The target is an arylsulfate sulfotransferase from Alphaproteobacteria.

Target sequence: MDKRSLSIAGHRTSIALEPEFWAALEFMAAEKSQTMAGLIRDIDENRETANLSSAARLAVLRWYQSRAAAL

Starting nanobody, numbered sequentially along the chain: QLQLQESGPGLVKPSETLSLTCTVSGGSISRIFYIWGWIRQPPGKGLEWIGHIDSSGFKKYNPSLENRVTISVDTSKNQFSLKLSSVTAADTAVYYCARKDILKLADFHRGQGTLVTVSS

Predicted starting complex, target first:
């Protein structure tokens, strides 16, 4: 479990994710030339769960699912 | 408010290319978590997924159609498009463009649809 502290919309936010999820988020951000902070902000602002780490894991899962299967 | 509008010819001759555009208004096409799709419904049949594209240009097509389908995005026009080559009467259907926000369970927006008839 790797913990990172990010500045998101002027606030320090701390997130703990397994290294595989950080690697996936970095790949996602790089493919679109988006910053990690911008990516996490989008996830945070649009999450349907209370837990940001859970929302980030779900975002990774759903992003890969969208590339593997039909809508 | 988001609107999706299909446009293109309603009549296409057999062996030619079906070409449709979806114009997106009231929202941006560029967000990483949006996917943009085409679906169709032939007369008297269920909905069939054709394919989708994301904002980075990654495409996924229905395997039964993939040798004839091209989906593309034009971010400068806030549009995405469908080309289906070598059409036959079996391609006659109502065609819909759609947006999905993959971060949300119940977010799916579809246009009104446009009938495309393949006929001599």
């Amino acid at each position: 479990m790797d913990k990172r502290s990010l500045s998101i919309a002027g606030h320090r936010t701390s997130i703990a994710l397994e290294p595989e999820f950080w690697a996936a988020l970095e790949f996602m951000a790089a493919e679109k030339s988006q910053t990690m902070a911008g990516l996490i902000r989008d996830i945070d602002e649009n999450r349907e769960t209370a837990n940001l780490s859970s929302a980030a894991r779900l975002a990774v899962l759903r992003w890969y699912q969208s590339r593997a299967a039909a809508l | 408010q988001l609107q999706l509008q299909e446009s293109g010819p309603g009549l296409v001759k057999p062996s030619e290319t079906l070409s449709l555009t979806c114009t997106v208004s009231g929202g941006s096409i560029s967000r990483i978590f949006y996917i943009w799709g085409w679906i169709r419904q032939p007369p008297g049949k269920g909905l069939e997924w054709i394919g989708h594209i994301d904002s980075s240009g990654f495409k996924k097509y229905n395997p039964s159609l993939e040798n004839r389908v091209t989906i593309s995005v034009d971010t400068s026009k806030n549009q995405f498009s469908l080309k289906l080559s070598s059409v036959t009467a079996a391609d006659t259907a109502v065609y819909y463009c759609a947006r999905k926000d993959i971060l949300k369970l119940a977010d799916f927006h579809r246009g009104q649809g446009t009938l495309v008839t393949v006929s001599s």

All structures and binding effects here are computed rather than measured.

## Candidate 1: R31S and G37Q

With R31S and G37Q in CDR1, the nanobody is predicted to bind much more weakly than the start, which remains the working design. Its Arg31 forms a salt bridge with target Asp42, while Gly37 only grazes target Leu71. The variant has no reliable modelled pose. Losing the charge pair could be responsible, as could crowding where glycine had no side chain.

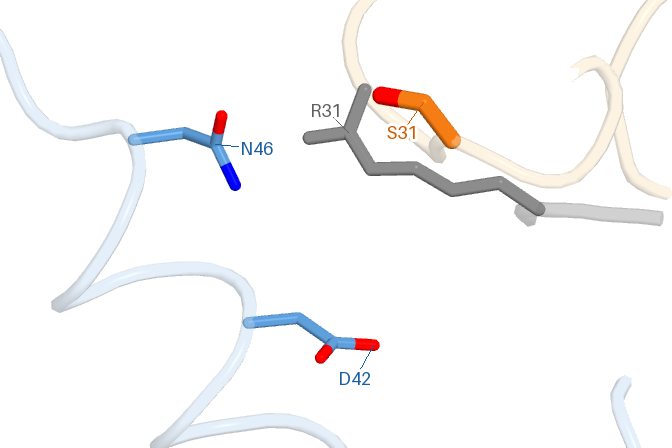
R31S beside target Asp42 and Asn46, with the old side chain gray, the new one orange and target residues blue. Dashes in these pictures mark polar contacts in a single prediction; only those that persist from model to model count as bonds in the text.

## Candidate 2: R31G and I32L

Pairing R31G with I32L also gives far worse predicted binding, and the complex cannot be modelled confidently. Glycine gives up the same salt bridge, and leucine reshapes a side chain that rests against target Met28 and Leu39. Either could contribute.

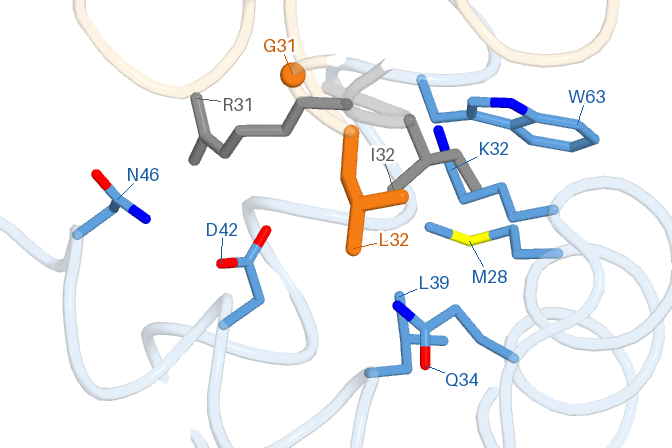
R31G and I32L near target Met28, Leu39 and Asp42.

## Candidate 3: K60A and L103M

This candidate carries K60A in CDR2 and L103M in CDR3, and is predicted to bind worse. Binder position 60 only skims the target before and after, and Met103 preserves leucine's contacts with target Ala59 and Arg62. Elsewhere, binder Ile32 gains packing on target Lys32, while Ile35 loses it on target Ser66 and Trp49 on target Leu71, which may explain the decline.

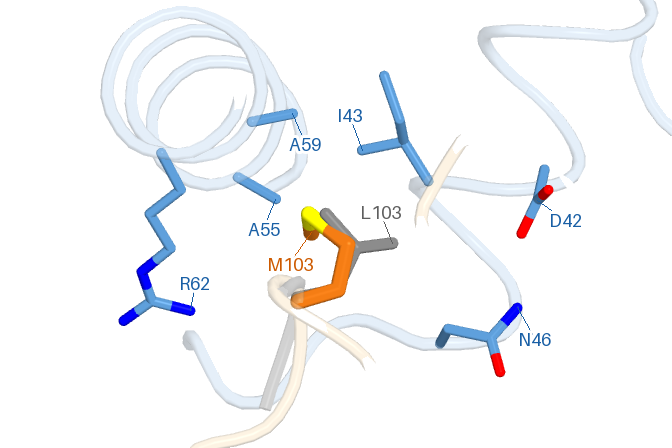
L103M among target residues including Ala59 and Arg62.

## Candidate 4: F33N and F58S

Substituting F33N in CDR1 and F58S in CDR2 makes predicted binding much weaker. Binder Phe33 covers a largely hydrophobic helical patch of target Met28, Leu39, Asp42, Ile43 and Ala59, and Phe58 lies against target Arg67. Small polar side chains probably cannot replace these broad rings, though no dependable pose is available to check.

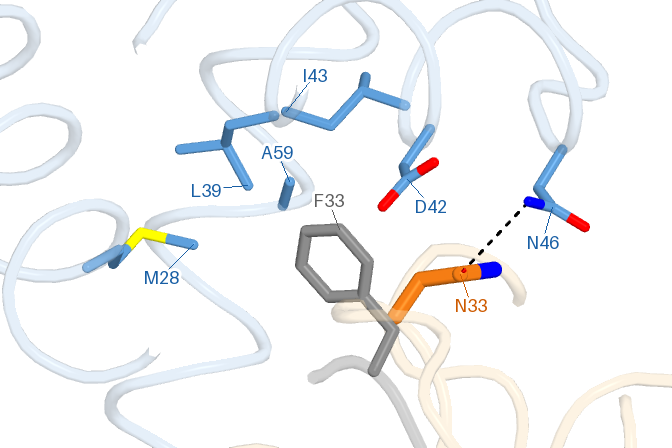
F33N facing target Met28, Leu39, Ile43 and Ala59.

## Candidate 5: D54N and D101T

D54N in CDR2 and D101T in CDR3 yield a nanobody predicted to bind far worse, with its placement uncertain. Both remove a negative charge. Binder Asp54 has a salt bridge to target Arg67, whereas Asp101 hardly meets target Asn46, so D54N is the likelier cause, though it is not tested alone.

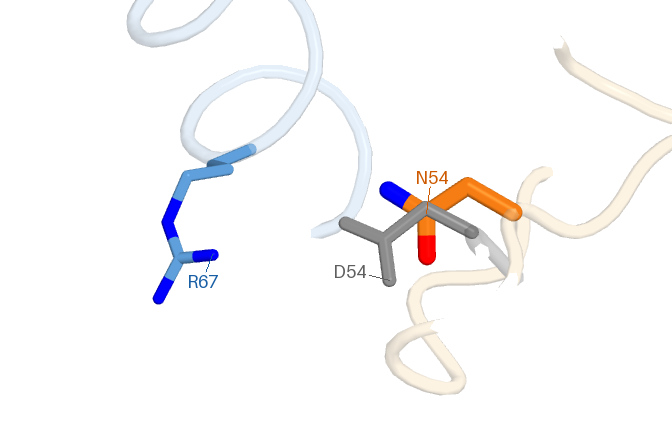
D54N opposite target Arg67.

## Candidate 6: R31S and K104S

When R31S accompanies K104S in CDR3, the candidate is predicted to bind much more weakly. No trustworthy pose emerges, but serine seems too short to replace either Arg31 against target Asp42 or Lys104 against target Asn46. The repeated losses implicate Arg31 without isolating it.

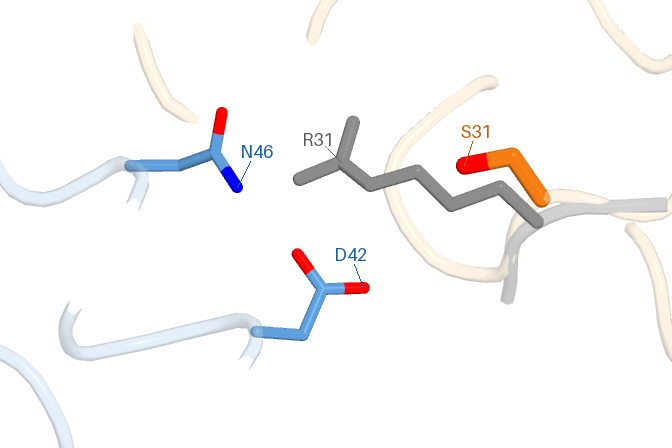
R31S near target Asp42 and Asn46, with the variant laid onto the working design's pose.

## Candidate 7: S55Q

On its own, S55Q in CDR2 makes predicted binding far worse. Binder Ser55 sits against target Lys32 and hydrogen bonds to it through its own backbone. Glutamine has the same backbone, so its longer side chain may simply not fit, although the variant's pose is unresolved.

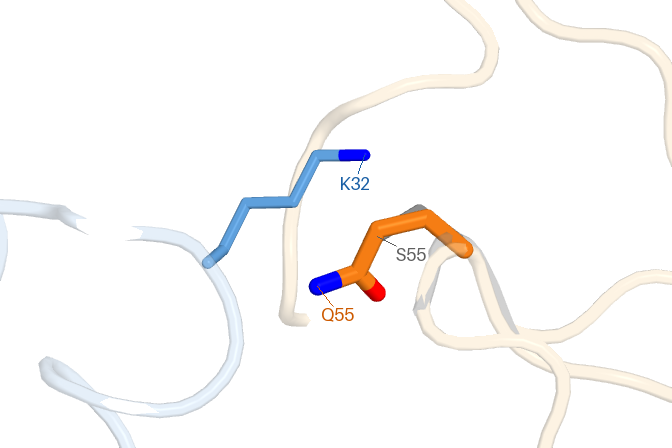
S55Q beside target Lys32.

## Candidate 8: D54E and K104Y

The combination of D54E and K104Y is predicted to bind much more weakly, and gives no convincing complex. Glutamate keeps the charge that pairs with target Arg67, but its extra length may spoil the geometry. Alternatively, tyrosine may fit poorly where flexible Lys104 met target Asn46.

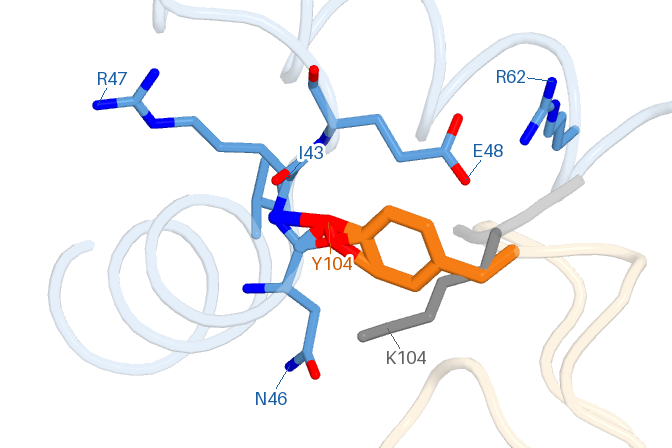
K104Y near target Asn46, Glu48 and Arg62.

## Candidate 9: I102L

With just I102L in CDR3, the nanobody is predicted to bind more tightly and becomes the working design. Leu102 retains packing on target Arg62, Trp63 and Ser66, and takes over from binder Leu103 a backbone hydrogen bond to Arg62. Binder Ile32, Lys60 and Leu103 gain packing on target Lys32, Ala69 and Asp42, respectively. Moving the side chain's branch away from the backbone may let the loop settle more comfortably.

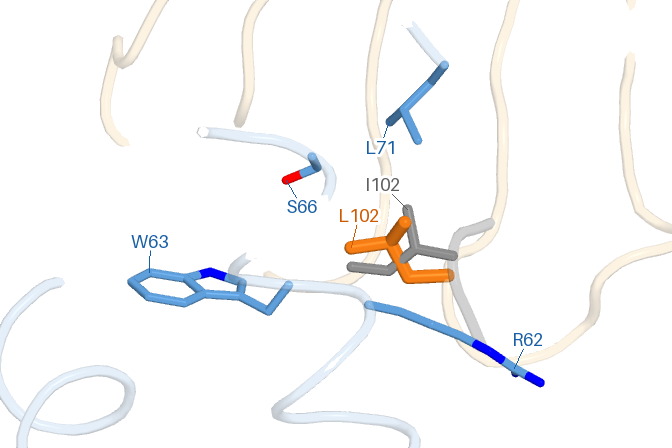
I102L against target Arg62, Trp63 and Ser66.

## Candidate 10: S56N and L105H

Adding S56N in CDR2 and L105H in CDR3 leaves predicted binding far worse than the working design's. Asn56 keeps serine's hydrogen bond and packing with target Glu31. Binder position 105 trades packing on target Arg62 for a backbone hydrogen bond to target Glu48, and binder Ser30 gains one to target Lys32. These contacts do not explain so large a drop.

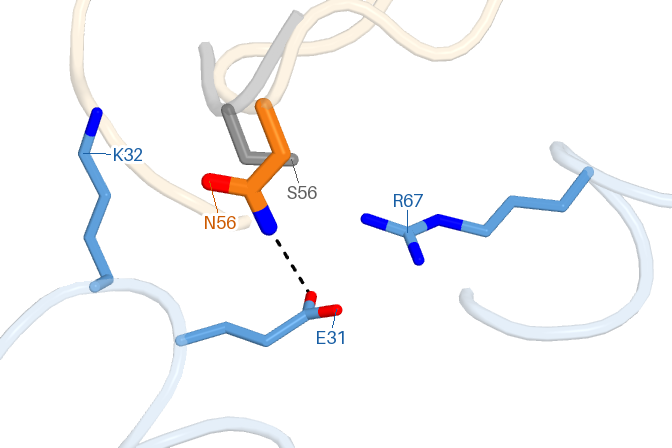
S56N near target Glu31, Lys32 and Arg67.

## Candidate 11: K100N

The CDR3 substitution K100N gives a candidate predicted to bind more weakly. Lys100 only brushes target Leu71, and asparagine makes no lasting contact. The effect may be indirect, since binder Lys60 loses its packing on target Ala69, although Ser30 gains a backbone hydrogen bond to target Lys32.

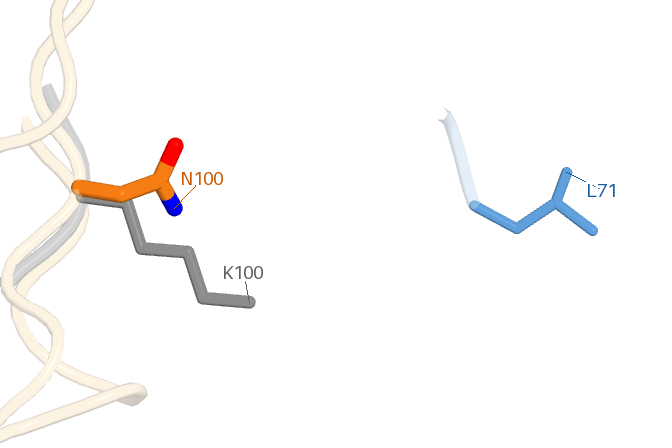
K100N beside target Leu71.

## Candidate 12: S55W

Carrying S55W, the nanobody is predicted to bind much worse. Serine's packing on target Lys32 gives way to a complex too uncertain to interpret. Since chemically different glutamine and tryptophan each fare badly here, limited room is a reasonable inference.

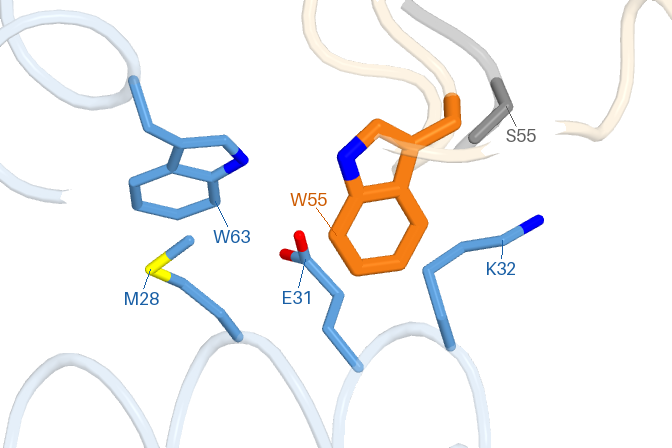
S55W near target Glu31 and Lys32, with the variant laid onto the working design's pose.

## Candidate 13: I35V and K104R

Together, I35V in CDR1 and K104R give tighter predicted binding, and both join the working design. The smaller Val35 stays against target Leu71 but leaves Ser66. Where Lys104 lay against target Asn46 and Glu48, arginine packs against Glu48 alone. Its broad positive group may suit that acidic loop residue, but the substitutions' effects cannot be separated.

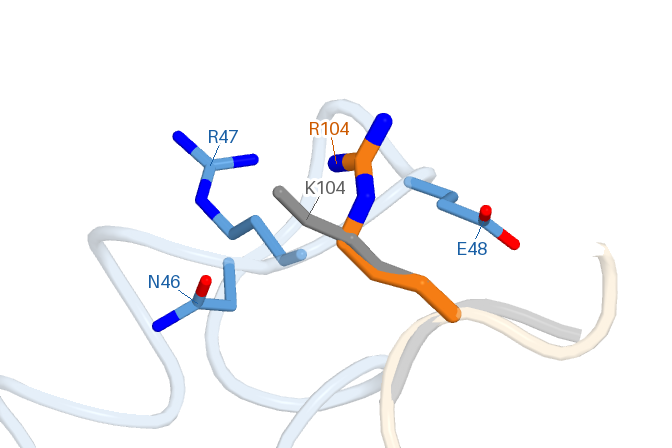
K104R alongside target Asn46, Arg47 and Glu48.

## Candidate 14: D54N and S56P

A candidate with D54N and S56P is predicted to bind far more weakly, and cannot be placed reliably. Asparagine removes the charge facing target Arg67. Proline lacks serine's ability to donate a hydrogen bond to target Glu31, and may also distort CDR2.

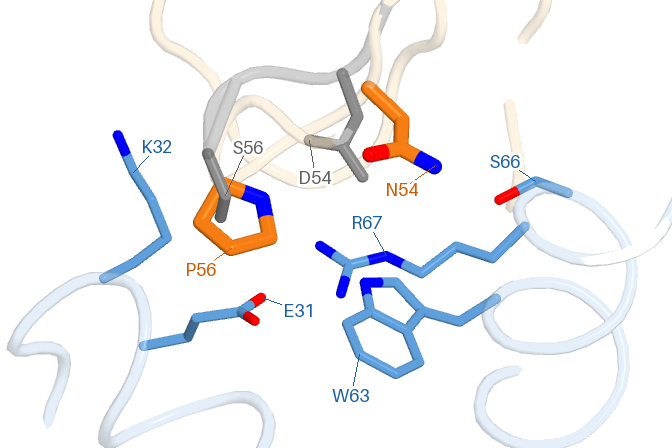
D54N and S56P near target Glu31 and Arg67, with the variant laid onto the working design's pose.

## Candidate 15: K59T and L105I

After K59T in CDR2 and L105I, the nanobody is predicted to bind better, so both are carried forward. Neither residue at binder position 59 touches the target consistently. Ile105 exchanges leucine's packing on target Arg62 for a backbone hydrogen bond to target Glu48. His105 makes that bond too in candidate 10, so the contacts leave the gain unexplained.

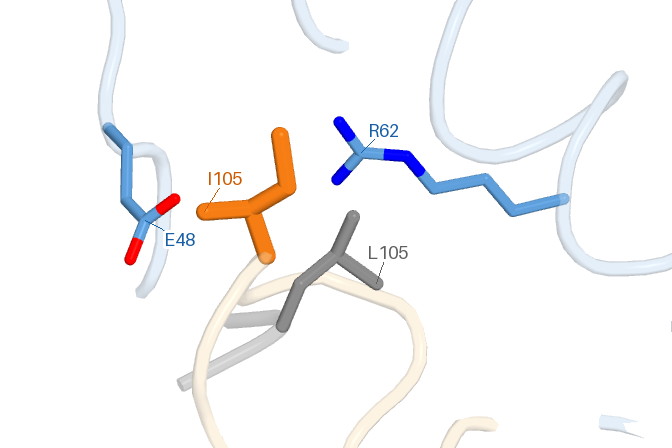
L105I near target Glu48 and Arg62.

## Candidate 16: S56Q and K60W

Predicted binding is much weaker with S56Q and K60W, and the pose is uncertain. In the working design, Lys60 lies against target Ala68 and Ala69 and hydrogen bonds to the Ala68 backbone. Rigid tryptophan may not reproduce that reach, while glutamine may be too long for Ser56's place against target Glu31.

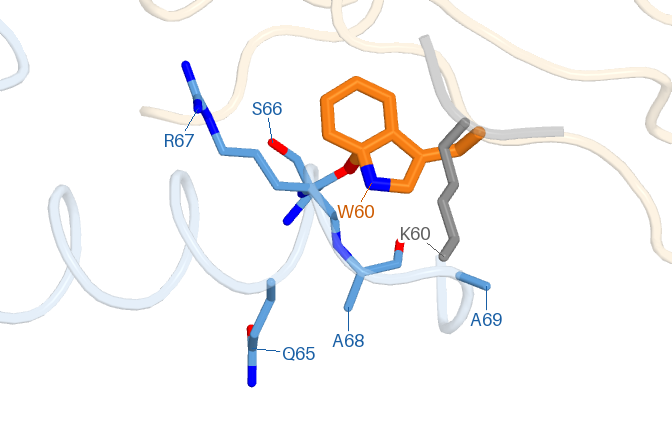
K60W beside target Arg67, Ala68 and Ala69.

## What the target favors

The best design is candidate 15, which carries I35V, K59T, I102L, K104R and L105I and is predicted to bind much more tightly than the start.

Final sequence: QLQLQESGPGLVKPSETLSLTCTVSGGSISRIFYVWGWIRQPPGKGLEWIGHIDSSGFTKYNPSLENRVTISVDTSKNQFSLKLSSVTAADTAVYYCARKDLLRIADFHRGQGTLVTVSS

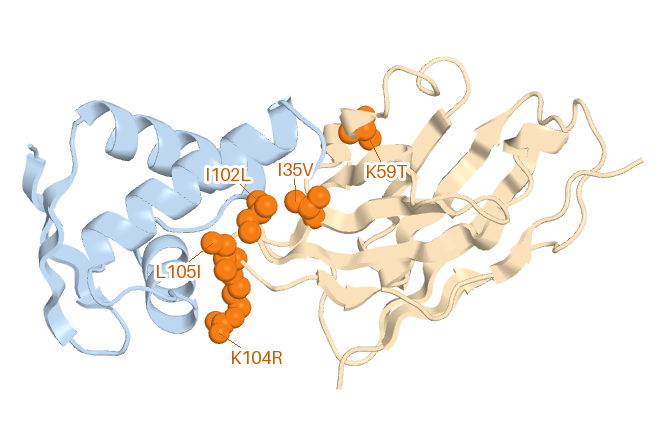
The final complex, with the target pale blue, the binder pale orange and side chains that differ from the start as orange spheres.

The predictions favor a hydrophobic center against the target's helices: aromatic Phe33 and aliphatic Ile32, Leu102 and Leu103. Of the retained substitutions, only I102L shows its benefit alone.

Around that center, they favor complementary charges, with binder Arg31, Asp54 and Arg104 forming salt bridges to target Asp42, Arg67 and Glu48, respectively, in the final model. In CDR2, small serines at 55 and 56 suit target Lys32 and Glu31, Phe58 covers target Arg67, and His52 and Lys60 hydrogen bond to the target's backbone.

The clearest thing to avoid is bulk at binder position 55. Paired substitutions also argue, less directly, against removing the aromatic rings, altering Arg31 or Asp54, or replacing Ser56 or Lys60.